# Fitting a minibinder to a TetR/AcrR family regulator

How can a small protein cover a helical surface that mixes greasy side chains, glycines and charged groups? It must bury the nonpolar parts without crowding them, while leaving polar groups a partner or access to water. Here that surface belongs to a TetR/AcrR family transcriptional regulator from Bacillaceae, and the binder has 63 residues.

Target sequence: MSEKIDRRKQFTRMVLKEALMKLLKEKPISSVTVKELCEMANINRSTFYSHYIDAHDLLDKIGKELFDDMYATLNQYNYKKQDEVLQMSTKILEYVAERSEQCQILLSDNGDTSFKKRVIGIIQEFIMKKWMEEHQLGDDLSEYIPLLVVSGGVDTIESWLVNGKKESPQEMARLIHQFINFGLSGFRKK

Starting binder: MLEEIKERLLKKAKEALENAKKGSPEYYSAKFLVYALEKQDYPEKVYEIIEKMLDKLEERIKQ

Backbone model:
């Protein structure tokens, strides 16, 4: 009984998420209705509302699930002490590559800002914070360098996905790592 | 104007990307800057940082 009910709820969520991803390929979240989601997924509206408030809530839940899974993956990985930033960057990019269609849609103008903010948070915690533990910036640069690294990093990931992932995840991680360590080298106090 | 500064820096970043040896630190740094500059506007102080980076990249590429 309990296991069978859980499987039905999981199936309902799966088909609704698939329907939303298909619709977001064509139009922004603001143009998506619960009616058309339910029609595409073959789910009654009452069943939809038992899981989600509206299309925006469904979108946020998709982004949160990807964020939570990425966060757990990064925290569980056993990093070698040498080059932790490169290893963390590689794991982020491998994860994104495995889910590239979803991530591309969620980062696009058809999504909302919630997923992009979550990705910014991961880059801040696992990349920028770790790098700054080892380096110090000048006072007038300390507030601006993270903006370039973090926001530029998200932009770089989005462009990579849109351009068809021509570089491997490892090459992209090296790009970010080299920018951080080589491109910023002239701005360190030490 | 900031838009004019952005377009000038983007042109410099693309030139650095074209002139850098593939796989070099200069190549990767230039590529990052092209992506960042294409996607959004930045405060003037960030453009100053980017310009300093590009000047250094250009010097190293000439070597």
């Amino acid at each position: 009984m309990s296991e069978k009910i859980d499987r039905r709820k999981q199936f309902t969520r799966m088909v609704l998420k698939e329907a939303l991803m298909k619709l977001l390929k064509e139009k922004p979240i603001s143009s998506v209705t619960v009616k058309e989601l339910c029609e595409m997924a073959n789910i009654n509206r009452s069943t939809f509302y038992s899981h989600y408030i509206d299309a925006h809530d469904l979108l946020d839940k998709i982004g949160k699930e990807l964020f939570d899974d990425m966060y757990a993956t990064l925290n569980q990985y056993n990093y070698k002490k040498q080059d932790e930033v490169l290893q963390m960057s590689t794991k982020i990019l491998e994860y994104v590559a495995e889910r590239s269609e979803q991530c591309q849609i969620l980062l696009s103008d058809n999504g909302d800002t919630s997923f992009k903010k979550r990705v910014i948070g991961i880059i801040q915690e696992f990349i920028m914070k770790k790098w700054m533990e080892e380096h110090q910036l000048g006072d007038d640069l300390s507030e601006y360098i993270p903006l370039l690294v973090v926001s530029g990093g998200v932009d770089t990931i989005e462009s990579w996905l849109v351009n068809g992932k021509k570089e491997s995840p490892q090459e992209m991680a090296r790009l970010i790592h080299q920018f951080i360590n080589f491109g910023l080298s002239g701005f360190r106090k030490k | 104007m900031l838009e004019e500064i952005k377009e000038r820096l983007l042109k410099k970043a693309k030139e650095a990307l074209e002139n850098a040896k593939k796989g070099s630190p200069e190549y990767y740094s230039a590529k990052f800057l092209v992506y960042a500059l294409e996607k959004q506007d930045y405060p003037e102080k960030v453009y100053e940082i980017i310009e300093k980076m590009l000047d250094k990249l250009e010097e190293r590429i000439k070597q």

All structures and binding effects described here are computed predictions, not laboratory measurements. Each mutant is compared with the parent sequence, the best binder up to that point, and only an improvement replaces it. Mutated positions always belong to the binder.

## 1. Positions 39 and 40

Do K to Y at position 39 and Q to M at position 40 favour or disfavour binding?

Result: They are predicted to disfavour it strongly. In the parent sequence, K39 lies against the target's D155, E158 and S159, while the binder's Q40 hydrogen-bonds to that same aspartate. The mutant cannot be placed reliably. Removing a positive charge and a hydrogen bond beside an acidic patch is a plausible cause.

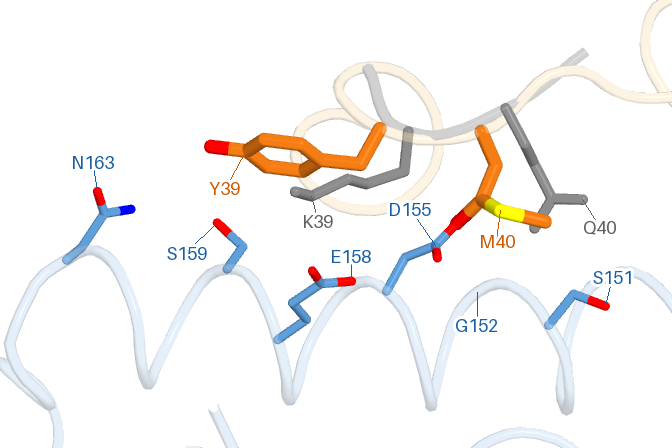
K to Y at position 39 and Q to M at position 40 near target D155, E158 and S159, with old side chains gray, new ones orange and target residues blue. Only one of the repeated predictions is pictured each time, with dashes for its possible hydrogen bonds; only those that persist from model to model count as bonds in the text.

## 2. Position 56

Is K to F at position 56 likely to gain or lose affinity?

Result: A gain is predicted. The lysine, in binder helix 3, has no steady partner, whereas phenylalanine meets target F182, probably burying more nonpolar surface. The binder's M53 also trades target L148 for G183. This mutant becomes the parent sequence.

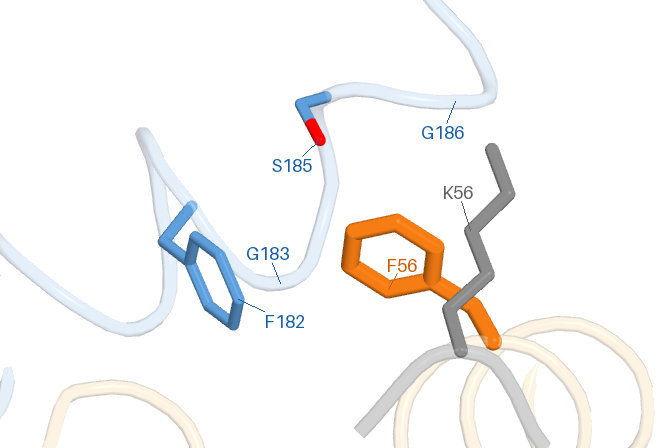
K to F at position 56, with target F182 and G183.

## 3. Positions 40 and 52

Do Q to S at position 40 and K to R at position 52 leave binding intact?

Result: Yes, and predicted binding improves. Serine preserves the loop's hydrogen bond to target D155, and arginine reaches target L141 as well as F187. Elsewhere, binder Y35 gains a hydrogen bond to target E167, and binder V46 meets target L147. Either mutation could be responsible, and both are carried forward.

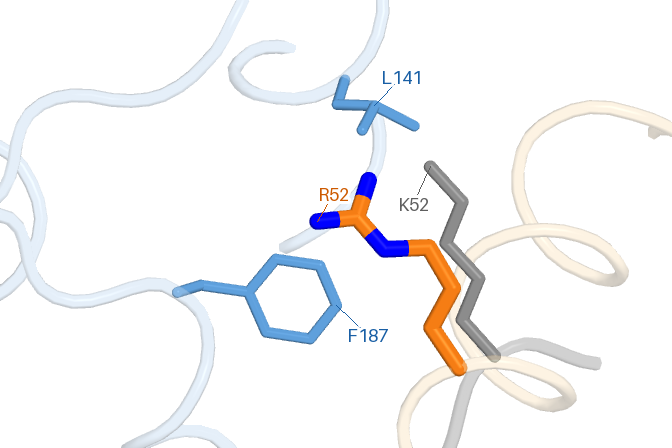
K to R at position 52, with target L141 and F187.

## 4. Position 45

Would K to N at position 45 make binding worse or better?

Result: Neither, as modelled. Asparagine gives up a salt bridge to target D140, keeps Y144 and adds L141. That salt bridge may be worth little, or the new contact may compensate. The parent sequence stays.

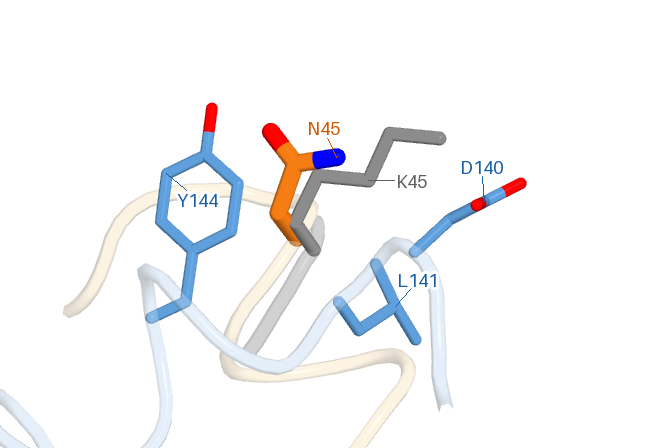
K to N at position 45, with target D140, L141 and Y144.

## 5. Positions 26 and 36

Do E to L at position 26 and A to S at position 36 favour or disfavour binding?

Result: They disfavour it in the prediction. Leucine touches target F182 just as glutamate does. Alanine grazes target L148 and G152, and serine also brushes D155 and T156. A hydroxyl may be costly to bury there, but the contacts offer no clear explanation.

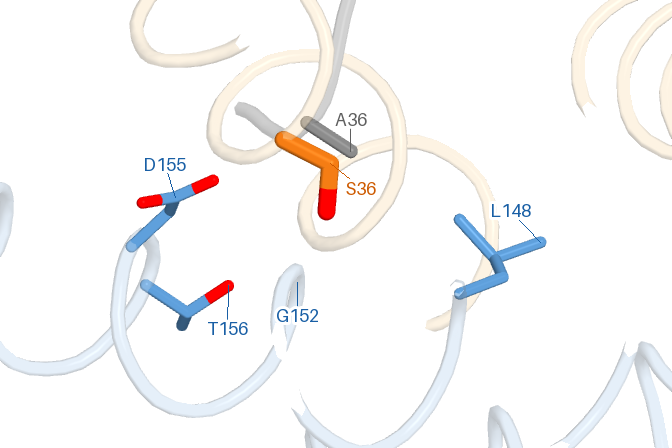
A to S at position 36, with target L148, G152, D155 and T156.

## 6. Positions 32 and 39

Is a mutant with F to L at position 32 and K to P at position 39 likely to gain or lose affinity?

Result: A large loss is expected. No dependable bound arrangement emerges. The parent's F32 covers target G152 and G153, between V149, L175 and F179. Glycines leave room for a flat ring, which leucine may replace poorly. Proline could also distort the end of binder helix 2, where lysine meets target D155.

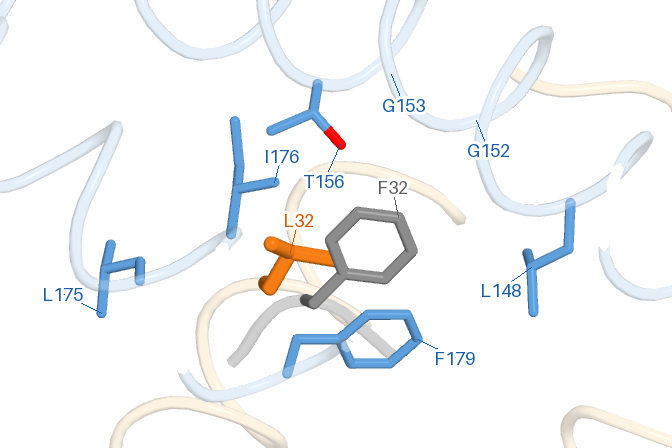
F to L at position 32, with target G152, G153, L175 and F179.

## 7. Position 60

Does R to E at position 60 leave binding intact?

Result: Yes, predicted binding is essentially untouched. Both side chains rest against target F182, suggesting that their carbon stems matter more than their charge. The parent sequence keeps arginine.

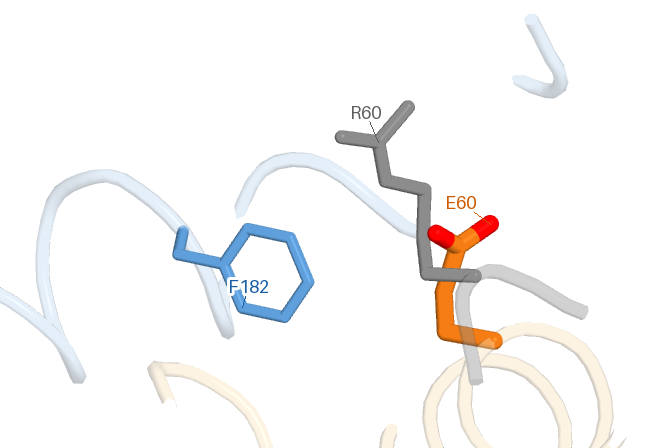
R to E at position 60, with target F182.

## 8. Positions 33 and 56

Would L to F at position 33 and F to M at position 56 make binding worse or better?

Result: Far worse, by prediction. In the parent sequence, L33 contacts target F179 and binder F56 contacts target F182. The mutant's placement is uncertain. A bulkier ring at 33 might crowd the interface, though this pair alone cannot separate the mutations.

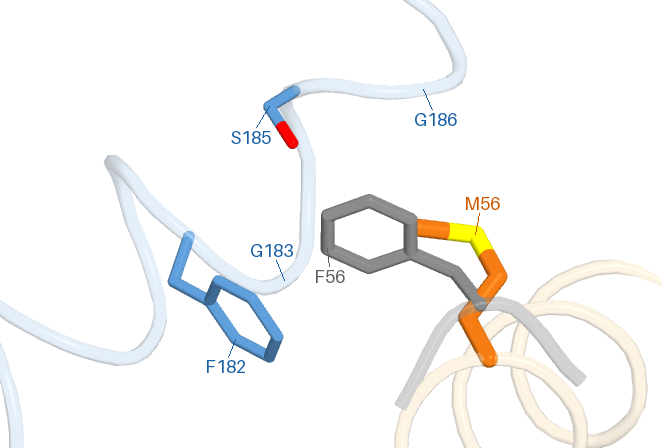
F to M at position 56, with target F182 and G183.

## 9. Positions 25 and 35

Do P to F at position 25 and Y to N at position 35 favour or disfavour binding?

Result: They are computed to disfavour it. Phenylalanine retains proline's partners, target Q178 and F182. The shorter asparagine touches target D155 and T156 but loses tyrosine's hydrogen bond to E167. Binder E26 and Y28 also lose contacts, so the start of helix 2 may sit less snugly.

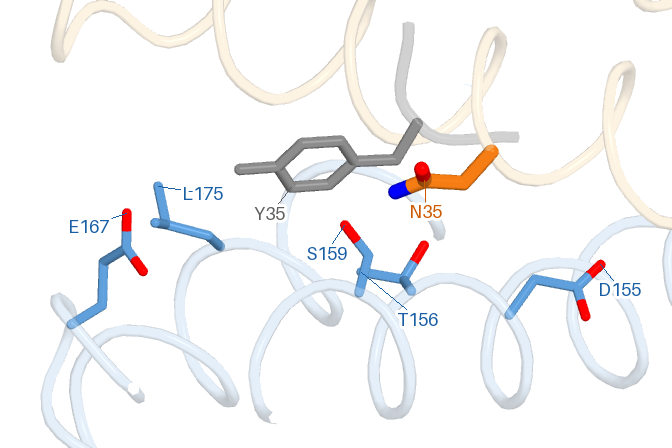
Y to N at position 35, with target D155, T156 and E167.

## 10. Positions 34 and 53

Is a mutant with V to I at position 34 and M to I at position 53 likely to gain or lose affinity?

Result: It is expected to gain affinity. Position 34 has no lasting target contact before or after. Isoleucine at 53 keeps target F179, G183 and F187 but drops L184, and binder Y35 loses its hydrogen bond. These losses do not explain the gain; a less flexible side chain at 53 or better internal packing at 34 might. Both mutations join the parent sequence.

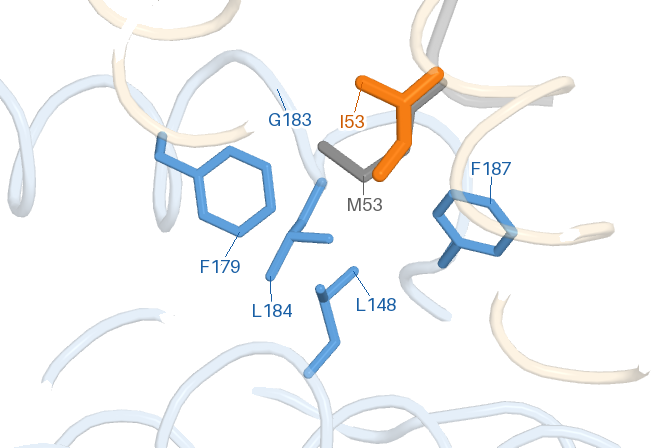
M to I at position 53, with target F179, G183, L184 and F187.

## 11. Positions 25 and 57

Do P to V at position 25 and L to H at position 57 leave binding intact?

Result: No, they impair modelled binding. Valine loses target Q178, and the more polar histidine meets target G183 instead of F182. Binder E26 and F56 also part from F182, so uncovering this target ring may be the cost.

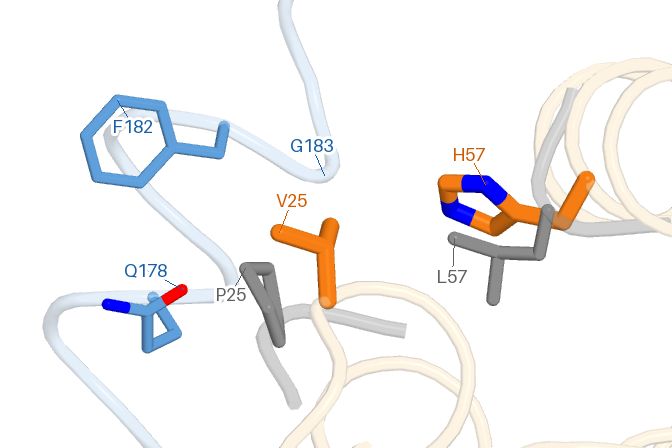
P to V at position 25 and L to H at position 57, with target Q178, F182 and G183.

## 12. Position 32

Would F to W at position 32 make binding worse or better?

Result: Worse, in the model. Tryptophan reaches target L148 but loses V149 and G153. New contacts from binder K31 and Y35 do not compensate. The larger ring seems to fit less well over the glycines.

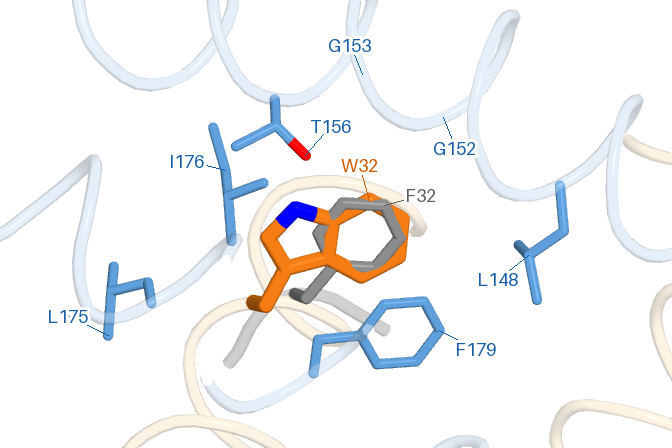
F to W at position 32, with target L148, G152, G153 and F179.

## 13. Positions 32 and 53

Do F to M at position 32 and I to K at position 53 favour or disfavour binding?

Result: They heavily disfavour predicted binding. The model finds no convincing complex. The ring over the target's glycines is gone, and lysine would bring a charge between target F179 and F187. Either change could be damaging.

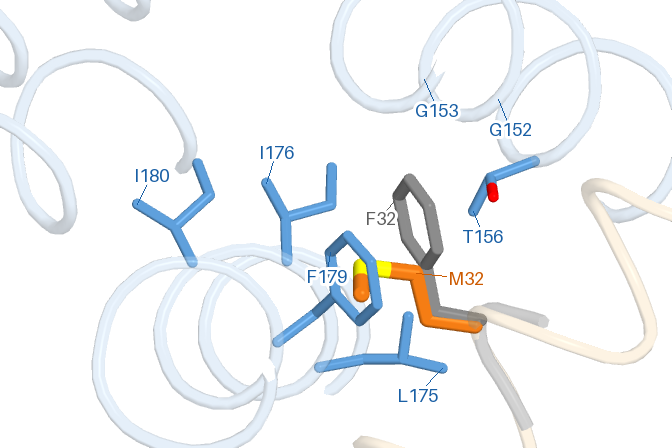
F to M at position 32, laid onto the parent's pose, with target G152, G153, L175 and F179.

## 14. Positions 32 and 53

Is a mutant with F to M at position 32 and I to L at position 53 likely to gain or lose affinity?

Result: A large loss is predicted. Methionine no longer reaches target V149, G153 or I176, whereas leucine keeps isoleucine's partners and adds target L184. This points toward the missing ring, although neither mutation is tested alone.

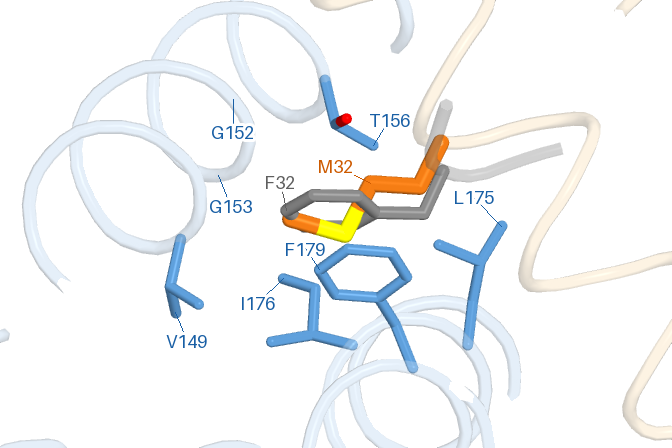
F to M at position 32, with target V149, G153, I176 and F179.

## 15. Position 56

Does F to M at position 56 leave binding intact?

Result: Yes, computed binding is about the same. Methionine still covers target F182 and adds G183, so a ring appears optional here. That casts suspicion on position 33 in mutant 8, although its parent differed. Phenylalanine stays.

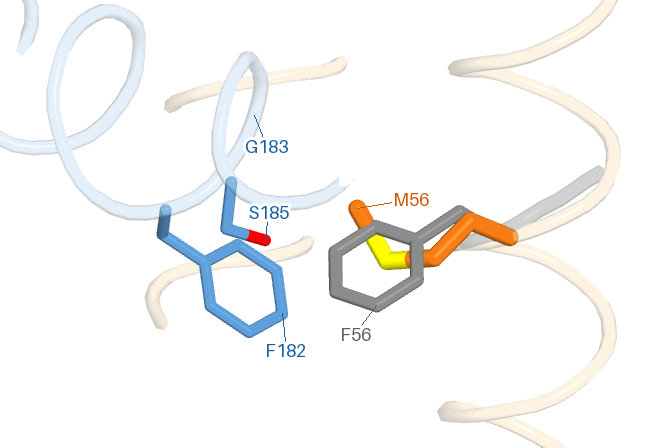
F to M at position 56, with target F182, G183 and S185.

## What this target wants

The best design is mutant 10, predicted to be far better than the start. It carries I34, S40, R52, I53 and F56.

Final binder: MLEEIKERLLKKAKEALENAKKGSPEYYSAKFLIYALEKSDYPEKVYEIIERILDFLEERIKQ

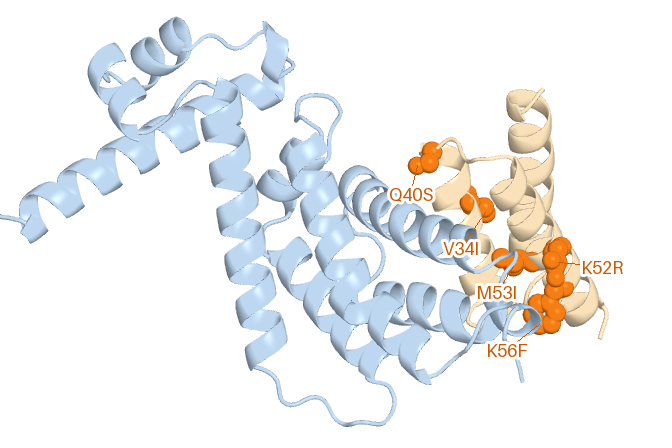
The final complex, with the target pale blue, the binder pale orange and side chains that differ from the start as orange spheres.

On binder helix 2, the predictions favour phenylalanine at 32, over target G152 and G153, with leucine beside it at 33. On helix 3, they favour nonpolar side chains: isoleucine at 53 against target F179 and F187, and phenylalanine or methionine at 56 with leucine at 57 around target F182. Binder V46, I49 and I50 extend this face but are untested.

Near target D155, the favoured designs keep lysine at 39 and a hydrogen-bonding residue at 40. Positions 45 and 60 tolerate the polar replacements tried.

The predictions discourage replacing the binder's F32. Less certainly, since the evidence comes from paired mutations, they also discourage charge at 53, extra bulk at 33, proline at 39 and a polar residue at 57.